User: Here are a target and a minibinder designed against it.

Target, a LysR substrate-binding domain-containing protein from Pseudomonadota: MHPDVPLEVIGTDTVLDLQAGEGDVAIRYATSRAVPTEGIVDDLLRDTFWPVYNPRLLSTGRLKRPVDLAEHVLIHSYWSPIDREPPTWPRWLAAAQRRWREVPEFKGMQHLSFREELHAIEAVIAGQGIGIFSDALVAPELAAGTLVKAFKLSLPGYGFYVIRRPGHPREMTIRAFSEWLRSAT

Starting binder: DDDDDKLRVAIQLDDDDDDDDDGRRNQRLARMAAPVFLEPIAEFFGVDIESERFLDEDGVYFVVRRR

Co-folded model of the target and the binder:
Amino acid sequence: MHPDVPLEVIGTDTVLDLQAGEGDVAIRYATSRAVPTEGIVDDLLRDTFWPVYNPRLLSTGRLKRPVDLAEHVLIHSYWSPIDREPPTWPRWLAAAQRRWREVPEFKGMQHLSFREELHAIEAVIAGQGIGIFSDALVAPELAAGTLVKAFKLSLPGYGFYVIRRPGHPREMTIRAFSEWLRSAT
Amino acid sequence: DDDDDKLRVAIQLDDDDDDDDDGRRNQRLARMAAPVFLEPIAEFFGVDIESERFLDEDGVYFVVRRR
Repeated sequence: MHPDVPLEVIGTDTVLDLQAGEGDVAIRYATSRAVPTEGIVDDLLRDTFWPVYNPRLLSTGRLKRPVDLAEHVLIHSYWSPIDREPPTWPRWLAAAQRRWREVPEFKGMQHLSFREELHAIEAVIAGQGIGIFSDALVAPELAAGTLVKAFKLSLPGYGFYVIRRPGHPREMTIRAFSEWLRSAT
Repeated sequence: DDDDDKLRVAIQLDDDDDDDDDGRRNQRLARMAAPVFLEPIAEFFGVDIESERFLDEDGVYFVVRRR
């Protein structure tokens, strides 16, 4: 049963006080240091980070094995020093050494860094190099094939959680909503 | 008071301590939300949700329409 209730959807980086009624239910993407501890917290899903590129990049070089990365520009995003395990190229290359015999050295490669993640994504979409991004963040491009994943090696991502309060007047609707979201992922 | 009947779903990312450009952060929120949550939200509530509207210092509001 779906309630005939007016709906408002807001994206915000401000933590809303659900106990004070500032919001009724939250979906929160939490980085490694911030697991939600308030209210009722339902696990929803976790993303993973993948090297992705525009297929046109292959007109300038191969990309079948990690050693081929040396022929391309690595795209980087800024990560806060507080994030202890960010999904960076050095981490990806270290993980790759466990699967492949030849992995290029980070220092000898070409790099292009962006302070803003959205600018890094746009550079990758434009075919300027290969970057590591959340599969949730680039899902439309992956579905359309305008970006593709490189290699069968990903890095762990972060969690999505539903946060709600006990005793909410619409608790049954909100719980059913949370269960629906979990089944749809 | 007349908004007490609405159900408010908030989609939140962790804060970025070094970057408080609300316009760029709001675009990331919209981009993250659409591929993962807006369609399931729309299906559960029986509505259409456009990917974004605007946008002030408080966040990005998504346009909700009845089917």

Where do they meet?

Advisor: The binder's first strand pairs with two target strands, around E8–I10 and V25–Y29. Its helix runs past target L137 and F160 toward F177 and W180. Every structure and every effect on binding here is computed, not measured.

User: What happens with binder swaps L13I in the first strand, plus N26I and F45Y in the helix?

Advisor: The variant comes out far behind in the prediction, with no reliable pose. Originally, L13 rests on target Y29, N26 grazes target G11, and F45 sits among target V5, L7 and F177. A hydroxyl may suit that greasy pocket poorly, but any of the swaps could be responsible.

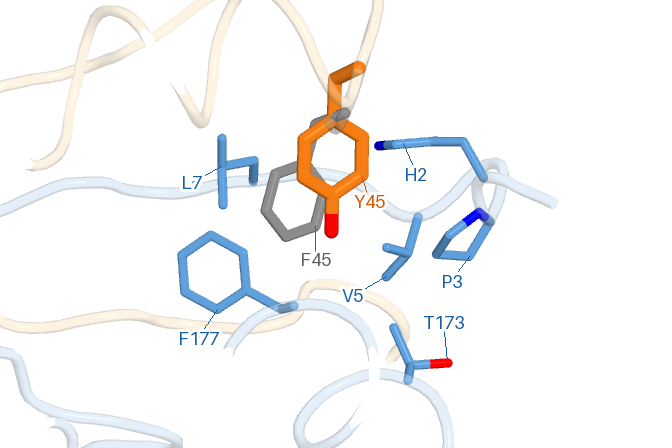
F45Y laid onto the earlier pose near target V5, L7 and F177, with the old side chain gray, the new orange and target residues blue. In every panel, a dashed line is a polar contact in that particular model; the text counts only contacts that most of the models share.

User: Q12H in the strand, with F37W in the helix?

Advisor: The prediction is essentially unchanged. H12 keeps the backbone pairing and adds contact with target T12, V15 and R28. W37 extends beyond target I27, L44 and F160 to L45, L181 and T185. The extra contact brings no clear gain, so the start remains the running best.

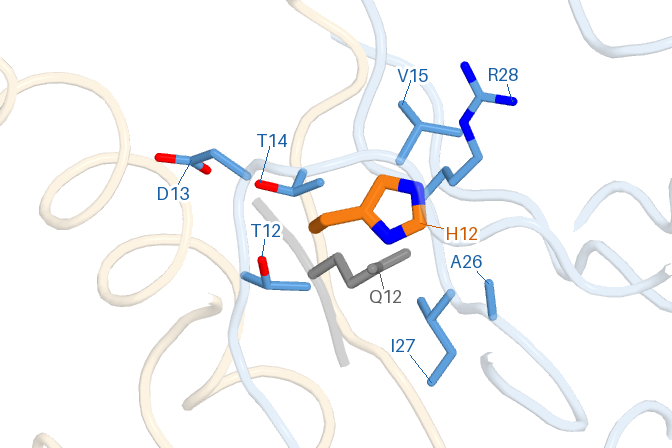
Q12H beside target T12, V15 and R28.

User: L7F at the strand's start, and P35N in the helix?

Advisor: This pair is predicted to stabilize the complex and becomes the running best. The larger F7 keeps target D24 and I174 while reaching V25 and R170. N35 still touches target P140, and its amide donates hydrogen bonds to the backbone of A136 and L137, which proline cannot do. Either swap could supply the gain.

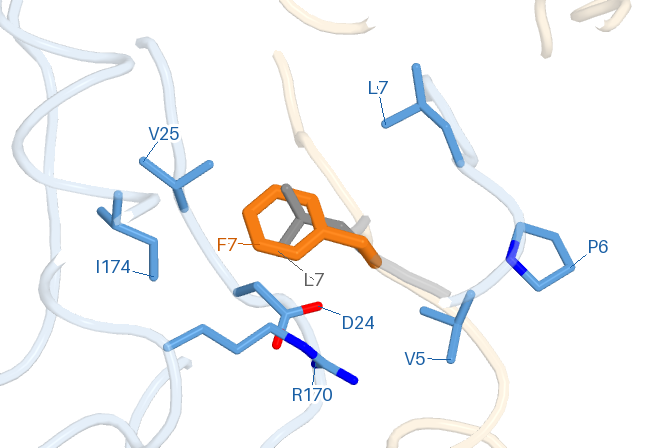
L7F among target D24, V25, R170 and I174.

User: F44D and F45Q, neighbors in the helix?

Advisor: They are predicted to destabilize the complex severely, leaving no dependable pose. In the running best, the two rings cover target M1, P3, L7, A176, F177 and W180. Polar replacements probably cannot bury that hydrophobic surface.

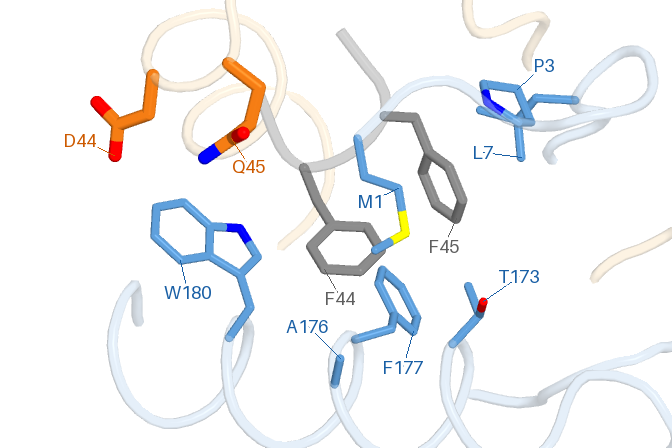
F44D and F45Q laid onto the earlier pose near target L7, F177 and W180.

User: V9F in the strand, with D15L in the following loop?

Advisor: That comes out behind in the prediction. Binder V9 fits against target V25 and F177. F9 also reaches target V9 and I27 but loses backbone pairing with I10, suggesting that bulk distorts the strand. L15 also gives up a salt bridge to target R33.

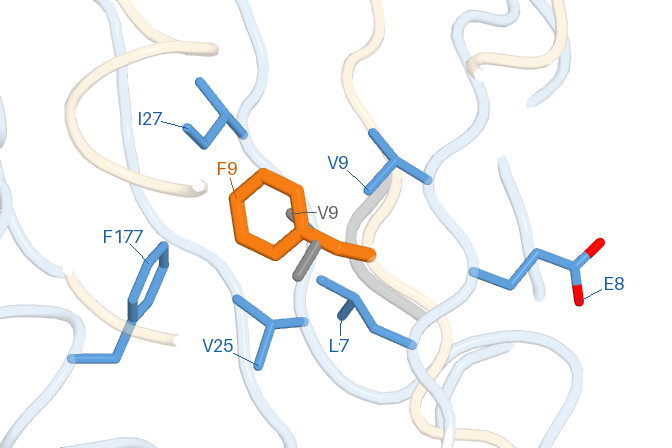
V9F among target V9, V25, I27 and F177.

User: R31K and F37Y, both in the helix?

Advisor: The prediction puts them far behind. K31 keeps the salt bridge to target E141 but loses arginine's hydrogen bond to the L137 backbone. Y37 trades target L45 for L181, bringing a hydroxyl into a hydrophobic patch. Binder D14 also loses its pairing with target Y29. These modest changes don't fully explain so large a drop.

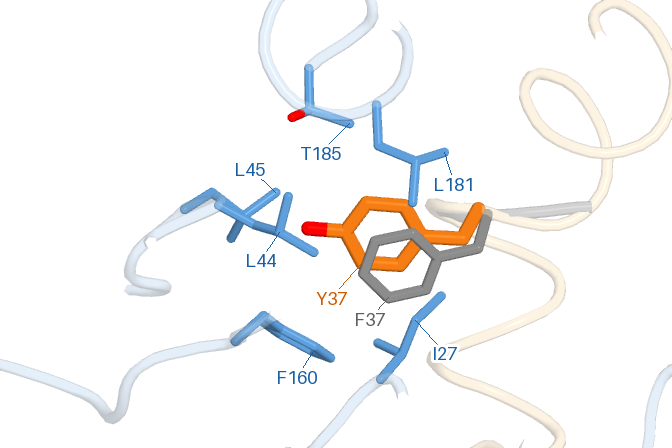
F37Y near target I27, L44, F160 and L181.

User: F37M, with V60Y in the third strand?

Advisor: The variant comes out level in the prediction. M37 keeps only target L44 and F160, while Y60 loses valine's backbone pairing with target G11 and merely brushes it. Position 37 apparently can do without a ring.

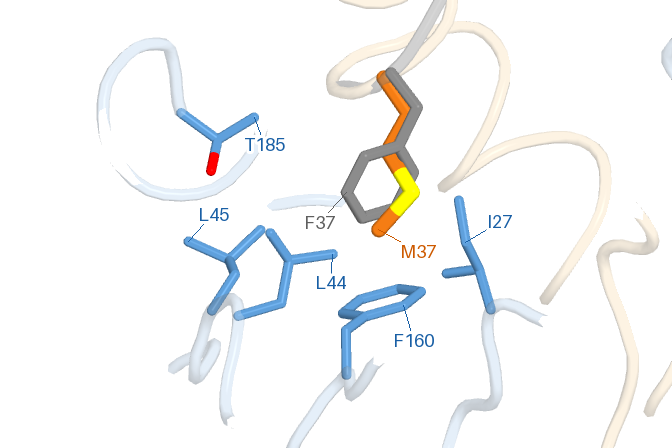
F37M near target I27, L44 and F160.

User: D3S and K6N in the opening loop, plus F45I?

Advisor: Together they are predicted to destabilize the complex greatly. Position 3 has no lasting contact either way. N6 loses lysine's salt bridge to target E8, and I45 keeps target L7 but lets go of P3 and F177. An underfilled pocket is a plausible cause, though not an isolated one.

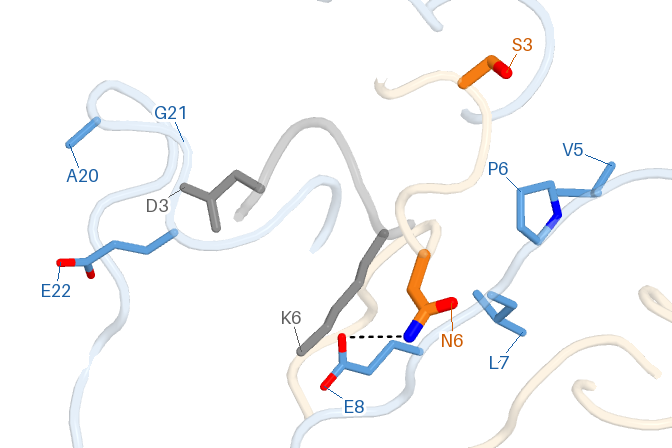
K6N and D3S near target P6, E8 and G21.

User: L13Y in the first strand and Y61R in the third?

Advisor: They come out ahead in the prediction, giving a new running best. Y13 keeps target Y29 and extends to T31. R61 still lies against target I10 and adds a salt bridge to E8. Broader packing and complementary charge may both contribute.

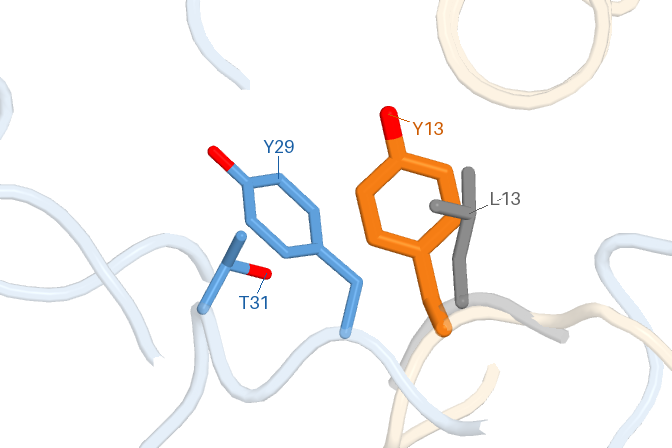
L13Y beside target Y29 and T31.

User: V9E and R61N in the strands, with R24E in the helix?

Advisor: This set falls far behind in the prediction and has no reliable pose. E9 would put a charge where valine meets target V25 and F177, probably a costly burial. The other swaps remove R61's salt bridge to target E8 and reverse the charge beside target R115 and E116.

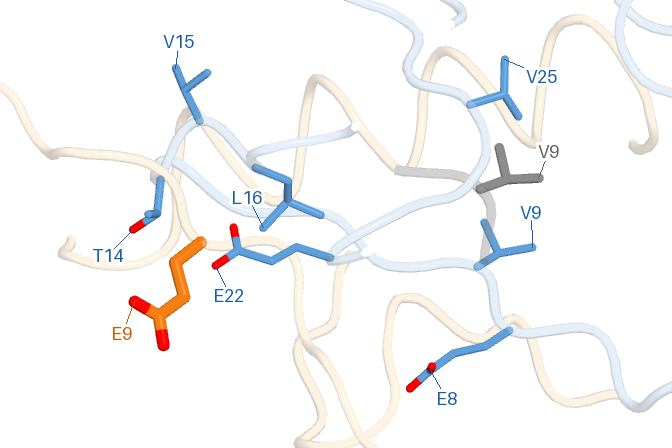
V9E laid onto the earlier pose near target V9 and V25.

User: K6R, I11G in the strand, and N35L?

Advisor: The complex is predicted to be strongly destabilized. R6 preserves the salt bridge to target E8. G11 keeps its backbone bonds but loses isoleucine's packing on target I27, and glycine generally weakens strands. L35 touches target L118 and L137 but cannot make asparagine's hydrogen bonds. Both losses may matter.

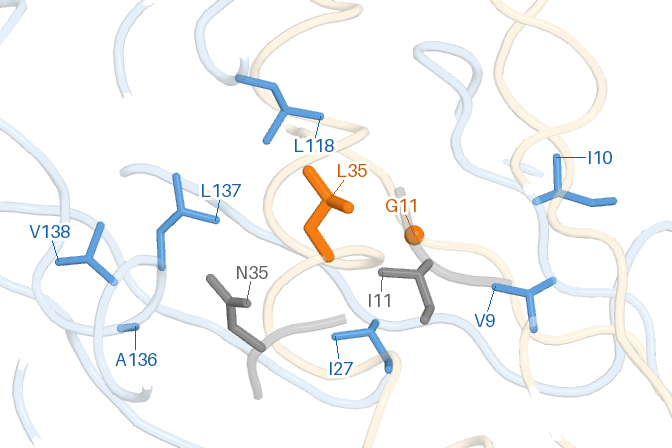
I11G and N35L near target I27, A136 and L137.

User: V9K, with P40E in the helix and D58Y in a loop?

Advisor: These land far behind in the prediction, without a dependable pose. Before the swaps, P40 contacts target W180 and A184, and D58's backbone bonds to target T12. K9 would again place a charge against target V25 and F177, which may be the main problem.

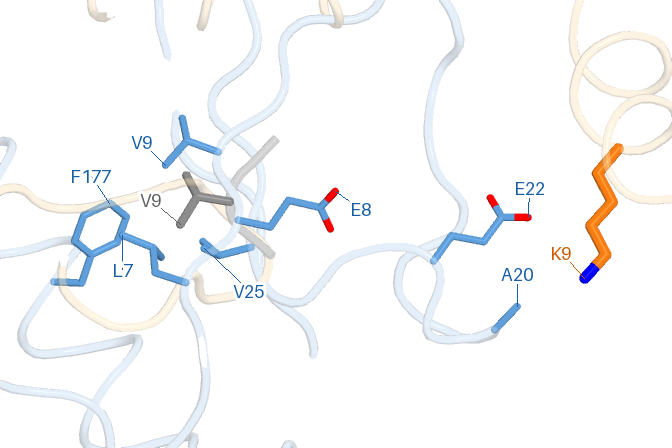
V9K laid onto the earlier pose near target V25 and F177.

User: R8L in the strand, with F37L?

Advisor: The prediction barely moves. L8 loses the salt bridge to target E8 but still lies against I10 and G23 and keeps its backbone pairing, so that charge looks dispensable. L37 retains only target F160. Neither swap is carried forward.

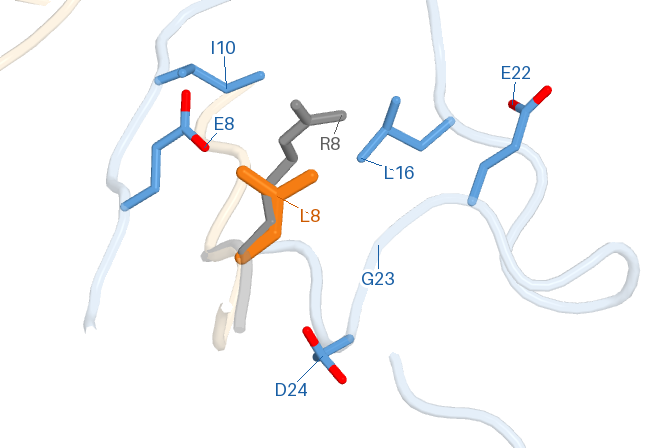
R8L beside target E8, I10 and G23.

User: K6Q and D16E, both in loops?

Advisor: There is no real predicted change. Q6 touches target E8 without a salt bridge, and E16 repeats aspartate's contacts with target T14 and V15. This suggests that the lost salt bridge was not the main trouble in the K6N variant.

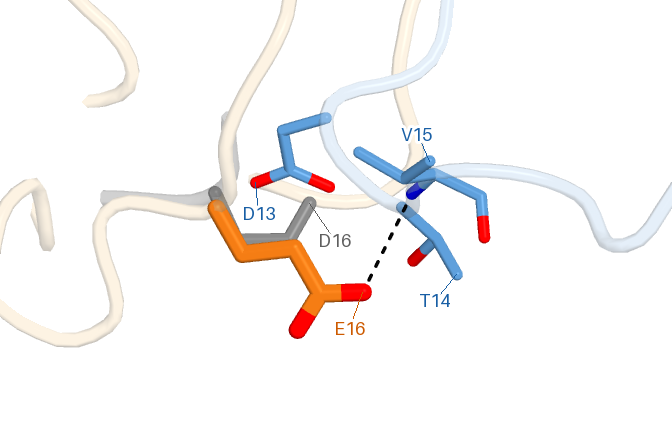
D16E near target T14 and V15.

User: R8L and F37L again, adding D14V at the strand's end?

Advisor: This ties with the running best in the prediction. The leucines behave as before. V14 gives up aspartate's hydrogen bonds to target Y29, T31 and S32 and rests on V15 instead. That polar network seems replaceable.

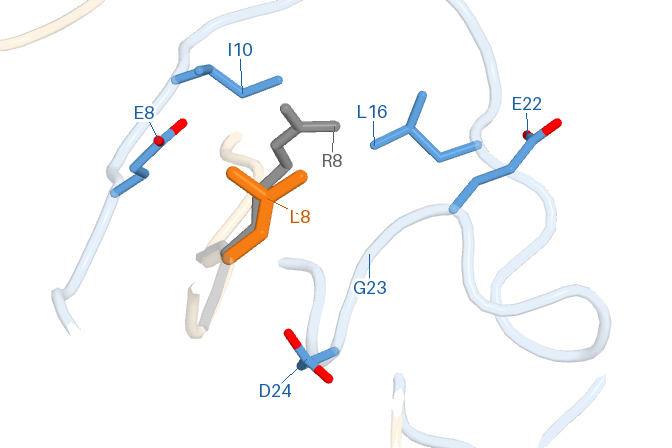
R8L near target E8, I10 and D24.

User: N35L, with G46W just past the helix?

Advisor: The pair is predicted to destabilize the complex. W46 packs against target H2, which glycine only skims. L35 touches target L137 but loses P140 and the hydrogen bonds to A136 and L137. Both N35L variants fall behind, hinting that those bonds matter.

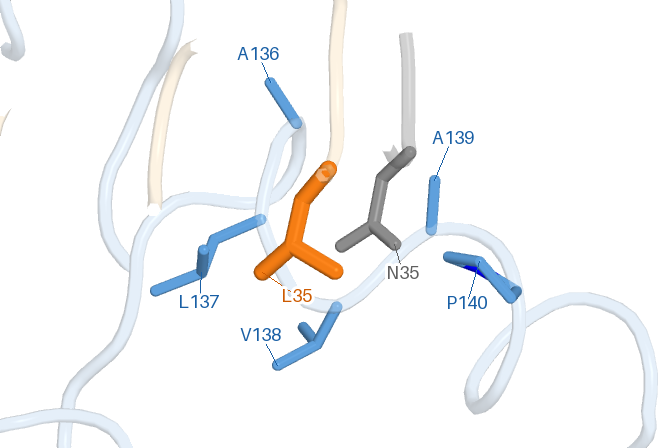
N35L beside target A136, L137 and P140.

User: R8L, Q12E and D14V, all in the first strand?

Advisor: This variant comes out ahead in the prediction and becomes the running best. E12 turns glutamine's hydrogen bond with target R28 into a salt bridge and bonds to the L16 backbone. V14 lies against target V15 and R28, keeping the pairing with Y29, while L8 sits as before. The new charge pair is a likely contributor, but the earlier variant with R8L and D14V also carried F37L, so Q12E is not isolated.

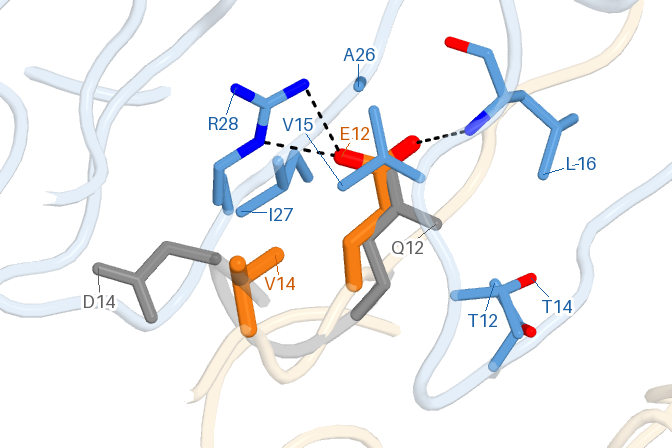
Q12E and D14V near target V15, L16 and R28.

User: D22H in the loop before the helix, with V60M?

Advisor: They leave the prediction about where it was. H22 loses aspartate's salt bridge to target R115, apparently at little cost. M60 keeps valine's packing and backbone pairing with target G11. The running best stands.

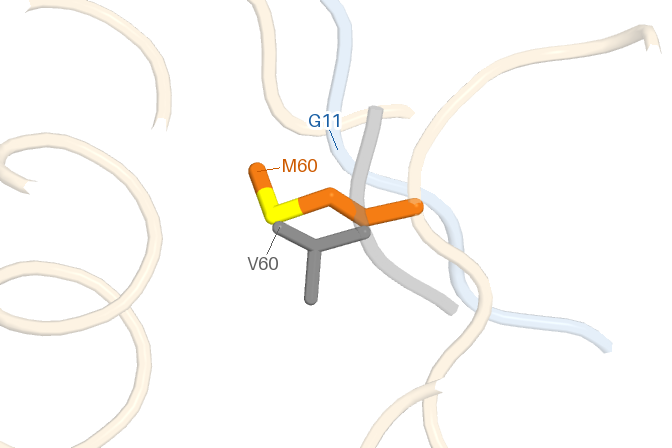
V60M beside target G11.

User: Which design is best overall?

Advisor: The one carrying L7F, R8L, Q12E, L13Y, D14V, P35N and Y61R. It comes out far ahead of the start in the prediction, with a confidently modelled interface.

Its sequence: DDDDDKFLVAIEYVDDDDDDDDGRRNQRLARMAANVFLEPIAEFFGVDIESERFLDEDGVRFVVRRR

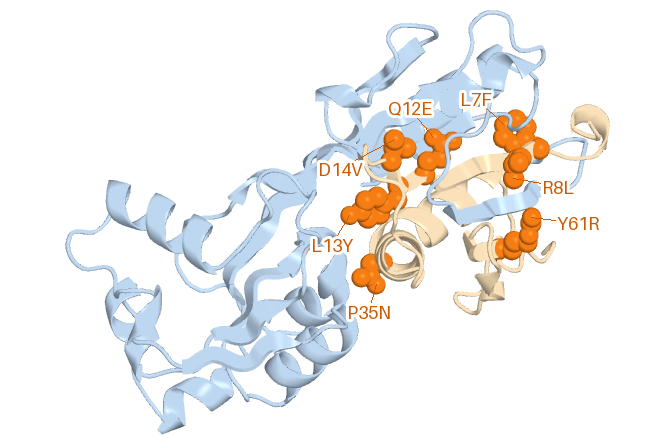
The final complex, with the target pale blue, the binder pale orange and side chains that differ from the start as orange spheres.

User: What does this target want from a binder?

Advisor: The predictions favor a strand at binder positions 7–14 that pairs with both target strands, supported by a helix covering the hydrophobic surface nearby. Most swaps come in groups, so individual preferences are inferences.

In the strand, they favor aromatics at 7 and 13, a compact hydrophobic residue at 9, isoleucine at 11 against target I27, and an acid at 12 facing target R28. In the helix, they favor phenylalanines at 44 and 45 around target F177, with arginine at 31 and asparagine at 35 bonding to the target backbone around L137. Arginine at 61 accompanies a gain, although its salt bridge does not persist in the final design.

Binder positions 6, 8, 14, 22 and 60 appear flexible, and 37 accepts several nonpolar side chains. The predictions argue against charge or bulk at 9, glycine at 11, leucine at 35, tyrosine at 37 combined with lysine at 31, and polar or smaller replacements at 44 and 45.